# Design review: an antibody Fv against a Bacteroidota host attachment protein

A phenylalanine on a helix was the landmark of this site on the target, a host attachment protein from Bacteroidota. The site also took in an acidic strand, the loop following it and another helix. Structures and binding effects in this review came from computation, not measurement.

Target sequence: MKTNNNLGIWMDHATAHLIDLNSKDECRIIVSKFTTDVKEDALIKSESLMHNKRQQMQEEYYEEIGAKILKYTHVLLFGPTNAKVELHNYLNKNLHFKDVKIDIEAADKMTDNEKNAFVKSHFETI

Starting design: VH: QVQLVQSGAEVKKPGASVKVSCKASGYIFNLPYSHWVRQAPGQGLEWMGYIHIPIGITKYNEKFKGKATMTSDTSASTAYMELSSLRSDDTAVYYCARQRPGGQMRLTYWGQGTTVTVSS VL: DIVMTQSPSTLSASVGDRVTITCKASQSIYNFLAWYQQKPGKAPKLLISDASTLQSGVPSRFSGSGSGTEFTLTISSLQPDDFATYFCQQTLDSTVTFGQGTKLEIK

Folding the sequences together gives this model.
Amino acid sequence: MKTNNNLGIWMDHATAHLIDLNSKDECRIIVSKFTTDVKEDALIKSESLMHNKRQQMQEEYYEEIGAKILKYTHVLLFGPTNAKVELHNYLNKNLHFKDVKIDIEAADKMTDNEKNAFVKSHFETI
Amino acid sequence: QVQLVQSGAEVKKPGASVKVSCKASGYIFNLPYSHWVRQAPGQGLEWMGYIHIPIGITKYNEKFKGKATMTSDTSASTAYMELSSLRSDDTAVYYCARQRPGGQMRLTYWGQGTTVTVSS
Amino acid sequence: DIVMTQSPSTLSASVGDRVTITCKASQSIYNFLAWYQQKPGKAPKLLISDASTLQSGVPSRFSGSGSGTEFTLTISSLQPDDFATYFCQQTLDSTVTFGQGTKLEIK
């Protein structure tokens, strides 16, 4: 039984909060592995190494989110600037996502209750 | 089609306040963000802030914090903006504007504008 | 805040000319740019979304291009009805910002 497969994701470059209002597993958080400690190690070695490491860890973060997105038909990405757009562009390179409708909305920092209300408001009109 | 109809022109003295309304009518779909944009005579467009009507979250341009207060009445599909402690340089046309769902911060629908004139 | 810088401030041209208006963003906004036309005494009207997508009812002589930080609005053959002020807006960030505007004057 599947009616709506809607997902909201509030995200930045560090964390993604996955909000499925129809699931008893209410909130899932995906955390980027590119930490301050990894950045400091990269700075000791070279600019080229730091760039490659950052790129790899961002792609791993986006791939982990993408794996969750594949379970859904309509996804809202919202949150502080760039990360949601980078994720969308990353996923658009992959034909597995061609049938997933992805909406992008700008949003600031929010409480968990506000994130849930935002997601609910977005999908109630479709 | 969607129409945004604003309240009529206002003439005020310095120190007064004014409340401008913006009512949405026509085809019904979610227009959650109601924005306010100011245009002083001969000047460009200046974003003042928004209210997310269903949840009541507001965001203000820093310049207008303390000057503008944005509220809404969801049951009447109406957004309001109140300007306090009016000065002559608050003389402007004030527009409301709304986004479509999924349209990011693109301002698709505009009201006709409300002229507020502040003079002694 | 993402600063939008528009040029020129005023542009004079003749009917039939090709004109170009430029908009720069202080950081990458990808393709999240809108163009508005405002005629005297009227509210702004959305012309172009997502840098290049014409809105319904907008004449095909209007086009938009660019991505990242540099964007252009082009009118391929200027008509008398195109006398107006044009504004760009980034649509990426929830703190909305506009370019300063370009007043297009037709000789």

Numbering ran sequentially along each chain, without an antibody numbering scheme. In the starting model, heavy Tyr33, His52 and Ile55 gathered around that phenylalanine, target Phe118. Heavy Lys59 formed a salt bridge with target Asp108, CDR-H3 met the strand at target Glu105 and Ala106, and light Tyr30 and Phe32 covered target Val85. Each mutant was compared with the parent sequence, the best design up to that point.

## Light aspartate 93 to glutamate

Under this mutation, predicted affinity hardly moved. Either acid only grazed target Ala106, so the extra length apparently reached nothing useful. Elsewhere, the light chain gained contacts with target Asn82 and Ala107, while heavy Pro54 lost its packing against target Ser121.

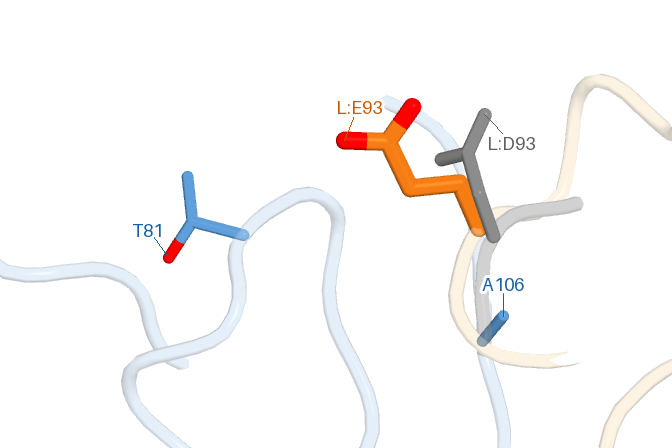
Light aspartate 93 (gray) to glutamate (orange), with target Thr81 and Ala106 in blue. Throughout, dashed lines are the polar contacts of just the one model drawn; only those that persist from model to model count as bonds in the text.

## Heavy histidine 52 to leucine and glutamine 104 to asparagine

The computed effect on binding was strongly unfavorable. Heavy His52 had rested against target Phe118, while heavy Gln104 had only brushed the strand. The mutant could not be placed reliably. Losing a ring-to-ring contact was a plausible cause, though neither mutation was tested alone.

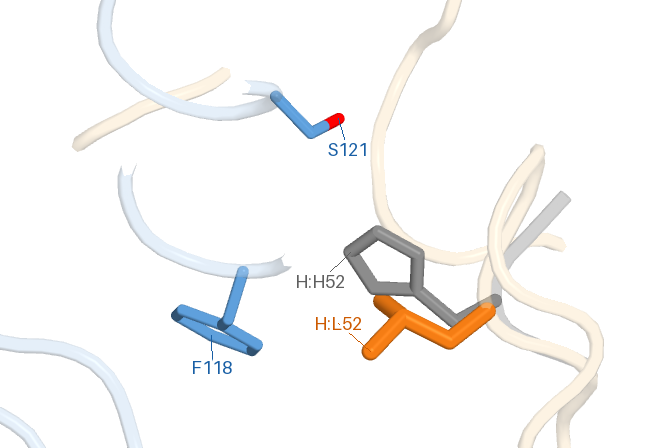
Heavy histidine 52 to leucine, with target Phe118 and Ser121.

## Heavy proline 101 to tyrosine and light leucine 92 to alanine

These mutations rendered the binder far less potent in the prediction. Heavy Pro101 had lightly touched target Glu105, and light Leu92 had skirted target Asn82, Val85 and Ala106. With no dependable pose for the mutant, such faint contacts left the loss unexplained.

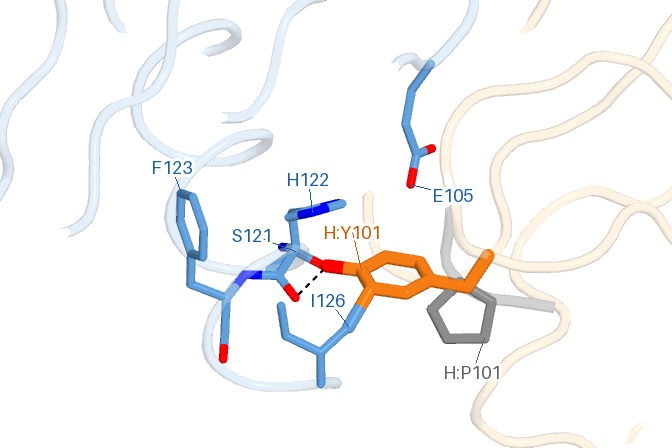
Heavy proline 101 to tyrosine, with target Glu105, Ser121, His122, Phe123 and Ile126.

## Heavy asparagine 30 to leucine and light leucine 92 to proline

With this pair, modelled affinity fell sharply. Heavy Asn30 had hydrogen-bonded to the backbone of target Ser121, which a leucine side chain cannot do. Proline might also have distorted CDR-L3, but the mutant's pose was too uncertain to tell.

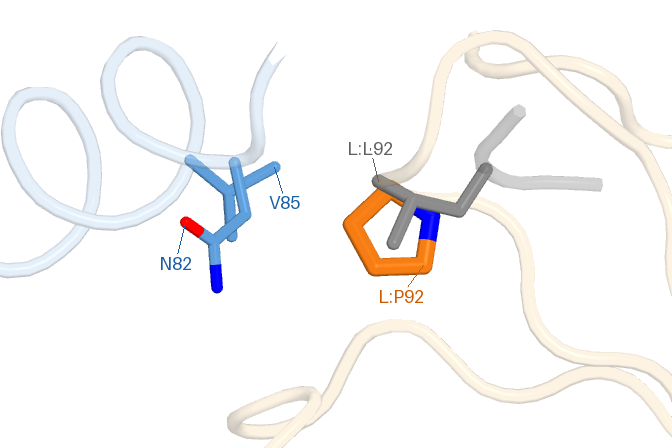
Light leucine 92 to proline, with target Asn82 and Val85.

## Heavy arginine 100 to isoleucine and light asparagine 31 to phenylalanine

The predicted effect was unfavorable. Heavy Arg100 had scarcely reached target Glu105, and light Asn31 had no consistent target contact. Both polar side chains became hydrophobic and no clear binding pose emerged, for reasons the contacts did not reveal.

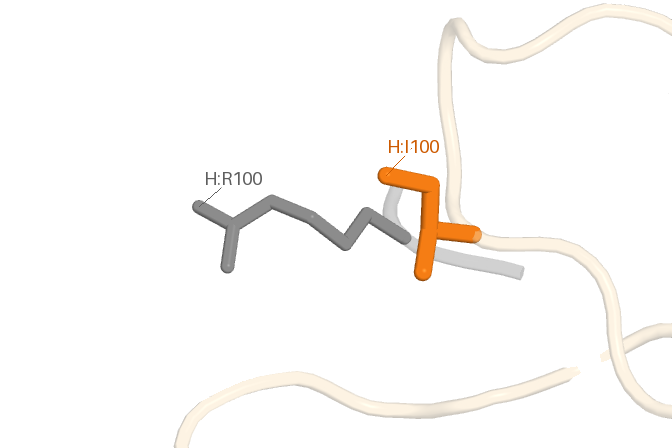
Heavy arginine 100 to isoleucine, with no target residue near enough to draw.

## Heavy lysine 59 to histidine and methionine 105 to isoleucine

This pair left the binder much weaker by computation. Heavy Lys59 had paired with target Asp108, and heavy Met105 had lain against target Ala106. The new pose was unresolved. A shorter, mostly neutral histidine would probably forfeit the salt bridge, and branched isoleucine might fit the strand less well than flexible methionine.

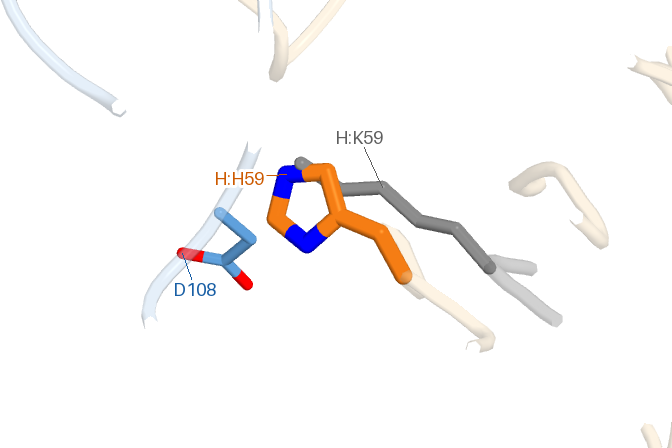
Heavy lysine 59 to histidine, with target Asp108.

## Heavy isoleucine 55 to asparagine and proline 101 to histidine

Under these mutations, expected affinity dropped steeply. Heavy Ile55 had covered target Ala117 and Phe118, a nonpolar patch that would probably suit an amide poorly. Heavy Pro101 had made little contact, but without a trustworthy pose the histidine's share remained unknown.

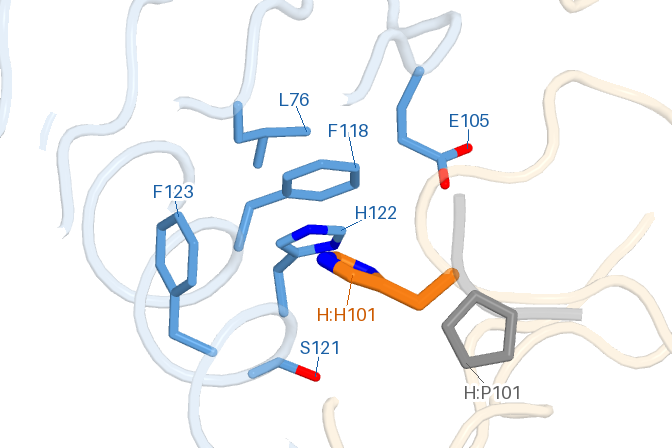
Heavy proline 101 to histidine, overlaid on the parent's pose, with target Leu76, Glu105, Phe118, Ser121, His122 and Phe123.

## Heavy tyrosine 33 to isoleucine and isoleucine 55 to tryptophan

The modelled effect was severely unfavorable. Both original residues had packed against target Phe118, and heavy Tyr33 had also hydrogen-bonded to the backbone of target Ala106. The mutant found no convincing pose. Isoleucine lacked tyrosine's ring and hydroxyl, and tryptophan may have crowded the helix.

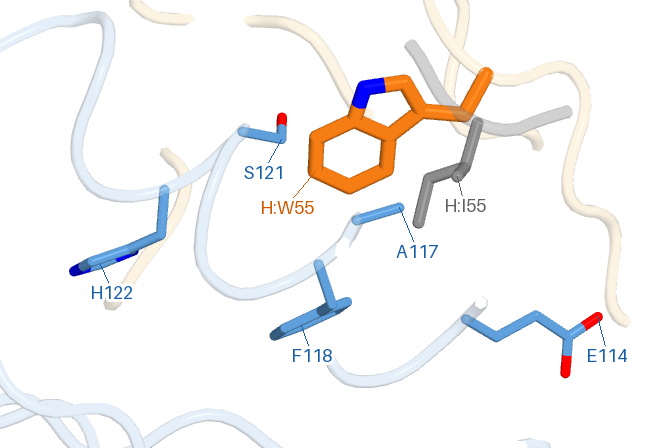
Heavy isoleucine 55 to tryptophan, overlaid on the parent's pose, with target Glu114, Ala117, Phe118, Ser121 and His122.

## Heavy histidine 52 to tryptophan and methionine 105 to isoleucine

Together these made the binder far less potent in the model. The old side chains had met target Phe118 and Ala106, respectively, and the new ones could not be located with confidence. Tryptophan may have been too large, but heavy Ile105 had now appeared in two poor mutants and was equally suspect.

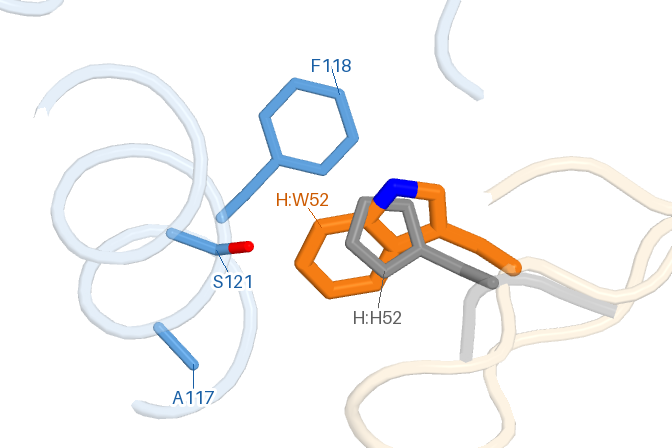
Heavy histidine 52 to tryptophan, with target Ala117, Phe118 and Ser121.

## Heavy asparagine 30 to histidine

With this mutation, predicted affinity stayed about level. A hydrogen bond to the backbone of target Ser121 gave way to packing against target Thr125, suggesting that the bond was replaceable. The starting design remained the parent sequence.

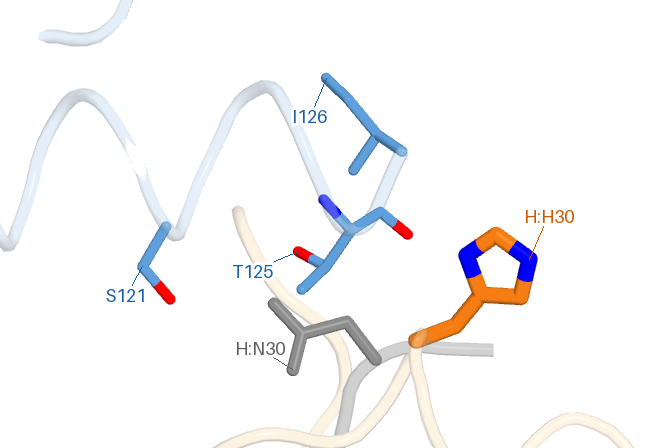
Heavy asparagine 30 to histidine, with target Ser121, Thr125 and Ile126.

## Heavy isoleucine 57 to leucine and glycine 103 to serine

The computed effect on binding was favorable. Heavy Ile57 had only skimmed target Met110 and Glu114, whereas leucine, branching farther from the backbone, packed against both. Heavy Ser103 touched the strand faintly, much as glycine had, but might have steadied CDR-H3. Their contributions were not separated, and both entered the parent sequence.

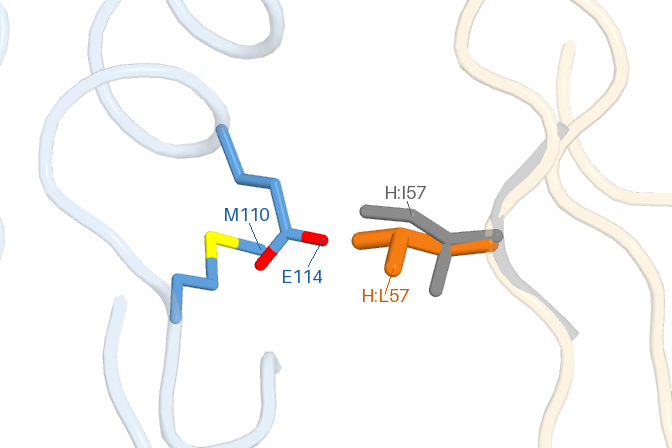
Heavy isoleucine 57 to leucine, with target Met110 and Glu114.

## Heavy glutamine 104 to tyrosine and light tyrosine 30 to methionine

This pair lowered the binder's predicted potency. Heavy Tyr104 kept glutamine's packing against target Ile104 and added target Val85. Light Met30 still met target Val85 but lost the hydrogen bond and packing that tyrosine had made with target Asn82 in this parent. That loss may have outweighed the gain.

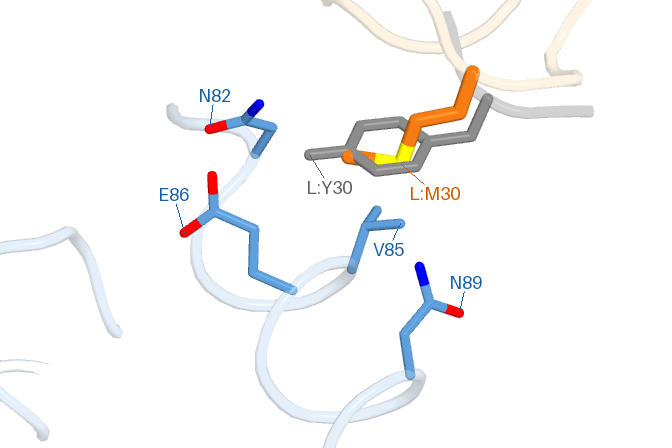
Light tyrosine 30 to methionine, with target Asn82, Val85, Glu86 and Asn89.

## Light phenylalanine 32 to methionine

Under this mutation, modelled affinity was essentially unchanged. Methionine covered target Val85 as phenylalanine had, and light Leu92 gained packing against target Asn82. Nonpolar contact seemed sufficient here, even without a ring. The mutation was not kept.

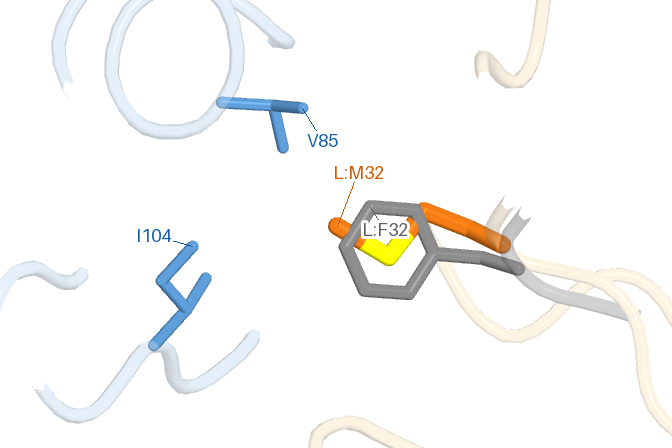
Light phenylalanine 32 to methionine, with target Val85 and Ile104.

## Heavy phenylalanine 29 to proline

The expected effect on binding was roughly neutral. Heavy Phe29 had leaned on target Thr125, while proline made no lasting contact, so that packing apparently contributed little in this design. The parent sequence retained phenylalanine.

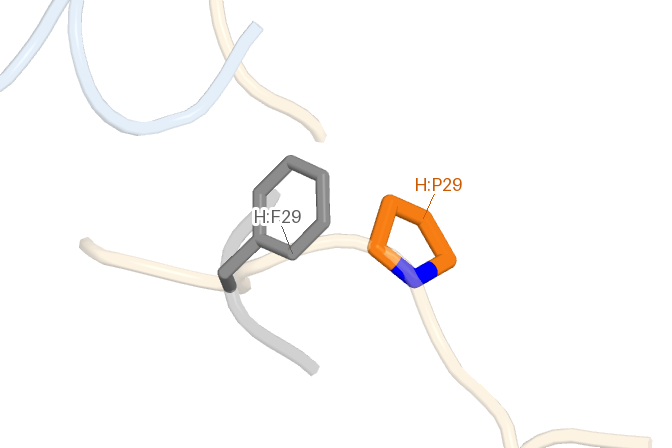
Heavy phenylalanine 29 to proline, with the parent overlaid on the mutant's pose and no target residue near enough to draw.

## Heavy proline 101 to lysine

This mutation rendered the binder far more potent in the prediction. Proline had only grazed target Glu105, His122 and Thr125, whereas lysine hydrogen-bonded to the backbone of target His122 and Glu124. Carbonyls exposed at a helix's C-terminal end suit a positive donor on a long, flexible arm, which the tyrosine and histidine tried earlier in pairs did not offer.

Heavy Phe29 also gained packing against target Ile126, and heavy Tyr33 switched its hydrogen bond from the backbone of target Ala106 to target Glu105, so some benefit may have been indirect. Heavy Lys101 joined the parent sequence.

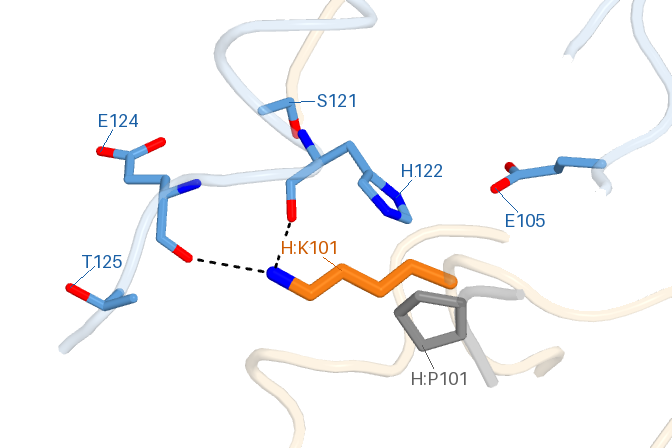
Heavy proline 101 to lysine, with target Glu105, Ser121, His122, Glu124 and Thr125.

## Heavy leucine 57 to threonine and light leucine 92 to valine

With these mutations, computed affinity moved downward. Heavy Thr57 packed against target Met110 and Glu114, where this parent's leucine engaged only the latter, and light Val92 sat more firmly on target Asn82 and Val85. Heavy Tyr50 gained contacts too. However, heavy Tyr33 left target Glu105 for the backbone of target Ala106, and light Tyr30 lost packing against target Asn82. Those shifts may have cost more than the additions returned.

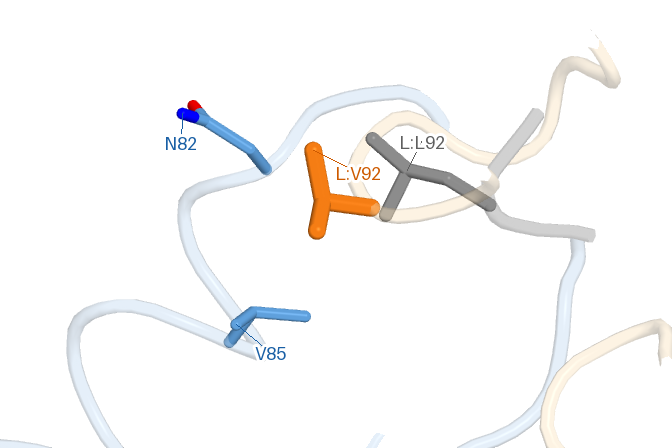
Light leucine 92 to valine, with target Asn82 and Val85.

## Heavy phenylalanine 29 to methionine and light leucine 92 to tyrosine

The predicted effect on binding was unfavorable. Heavy Phe29 had spanned target Glu124, Thr125 and Ile126, while methionine reached only the last. Light Tyr92 packed against target Asn82, and heavy Gln104 and light Tyr30 gained hydrogen bonds. Since proline had been tolerated at heavy 29, either the ring mattered more once heavy Lys101 was present or the light mutation carried a cost. The contacts did not settle which.

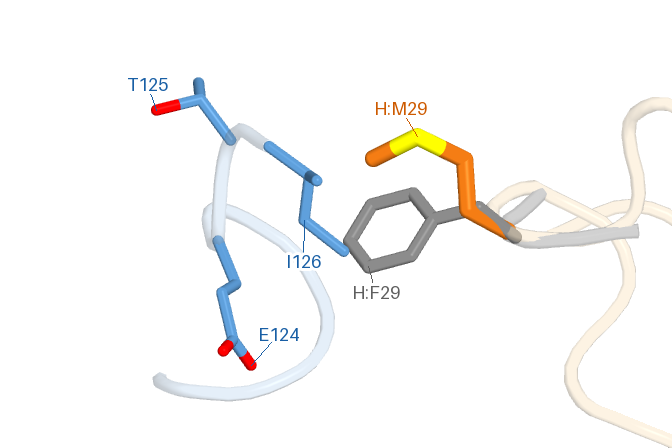
Heavy phenylalanine 29 to methionine, with target Glu124, Thr125 and Ile126.

## The final design and what the target favored

The best design carried heavy isoleucine 57 to leucine, proline 101 to lysine and glycine 103 to serine. It was predicted to bind far better than the start, with a confidently modelled interface.

Final design: VH: QVQLVQSGAEVKKPGASVKVSCKASGYIFNLPYSHWVRQAPGQGLEWMGYIHIPIGLTKYNEKFKGKATMTSDTSASTAYMELSSLRSDDTAVYYCARQRKGSQMRLTYWGQGTTVTVSS VL: DIVMTQSPSTLSASVGDRVTITCKASQSIYNFLAWYQQKPGKAPKLLISDASTLQSGVPSRFSGSGSGTEFTLTISSLQPDDFATYFCQQTLDSTVTFGQGTKLEIK

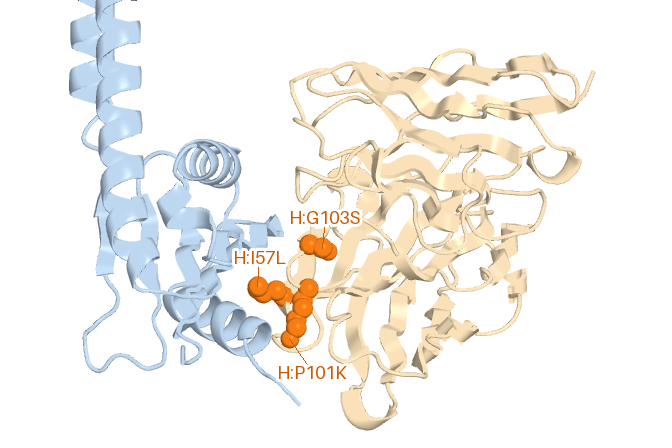
The final complex, with the target in pale blue, the binder in pale orange and the mutated side chains as orange spheres.

The predictions most clearly favored lysine at heavy 101, donating hydrogen bonds to the backbone of target His122 and Glu124. Along that helix, they favored heavy His52 and Ile55 as moderately sized partners for target Phe118, and heavy Leu57 against target Glu114, accompanied by heavy Ser103. The strand and its loop were served by hydrogen bonds from heavy Tyr33, Gly102 and Gln104, packing from flexible heavy Met105, and the positive charge of heavy Lys59 at target Asp108. Target Val85 took nonpolar cover from light Tyr30 and either phenylalanine or methionine at light 32.

The predictions argued against reshaping the cluster around target Phe118, removing the salt bridge, or replacing heavy Met105, light Tyr30 or light Leu92, although each warning rested on paired mutations. They also gave no reason to pursue extra contacts at the expense of existing ones.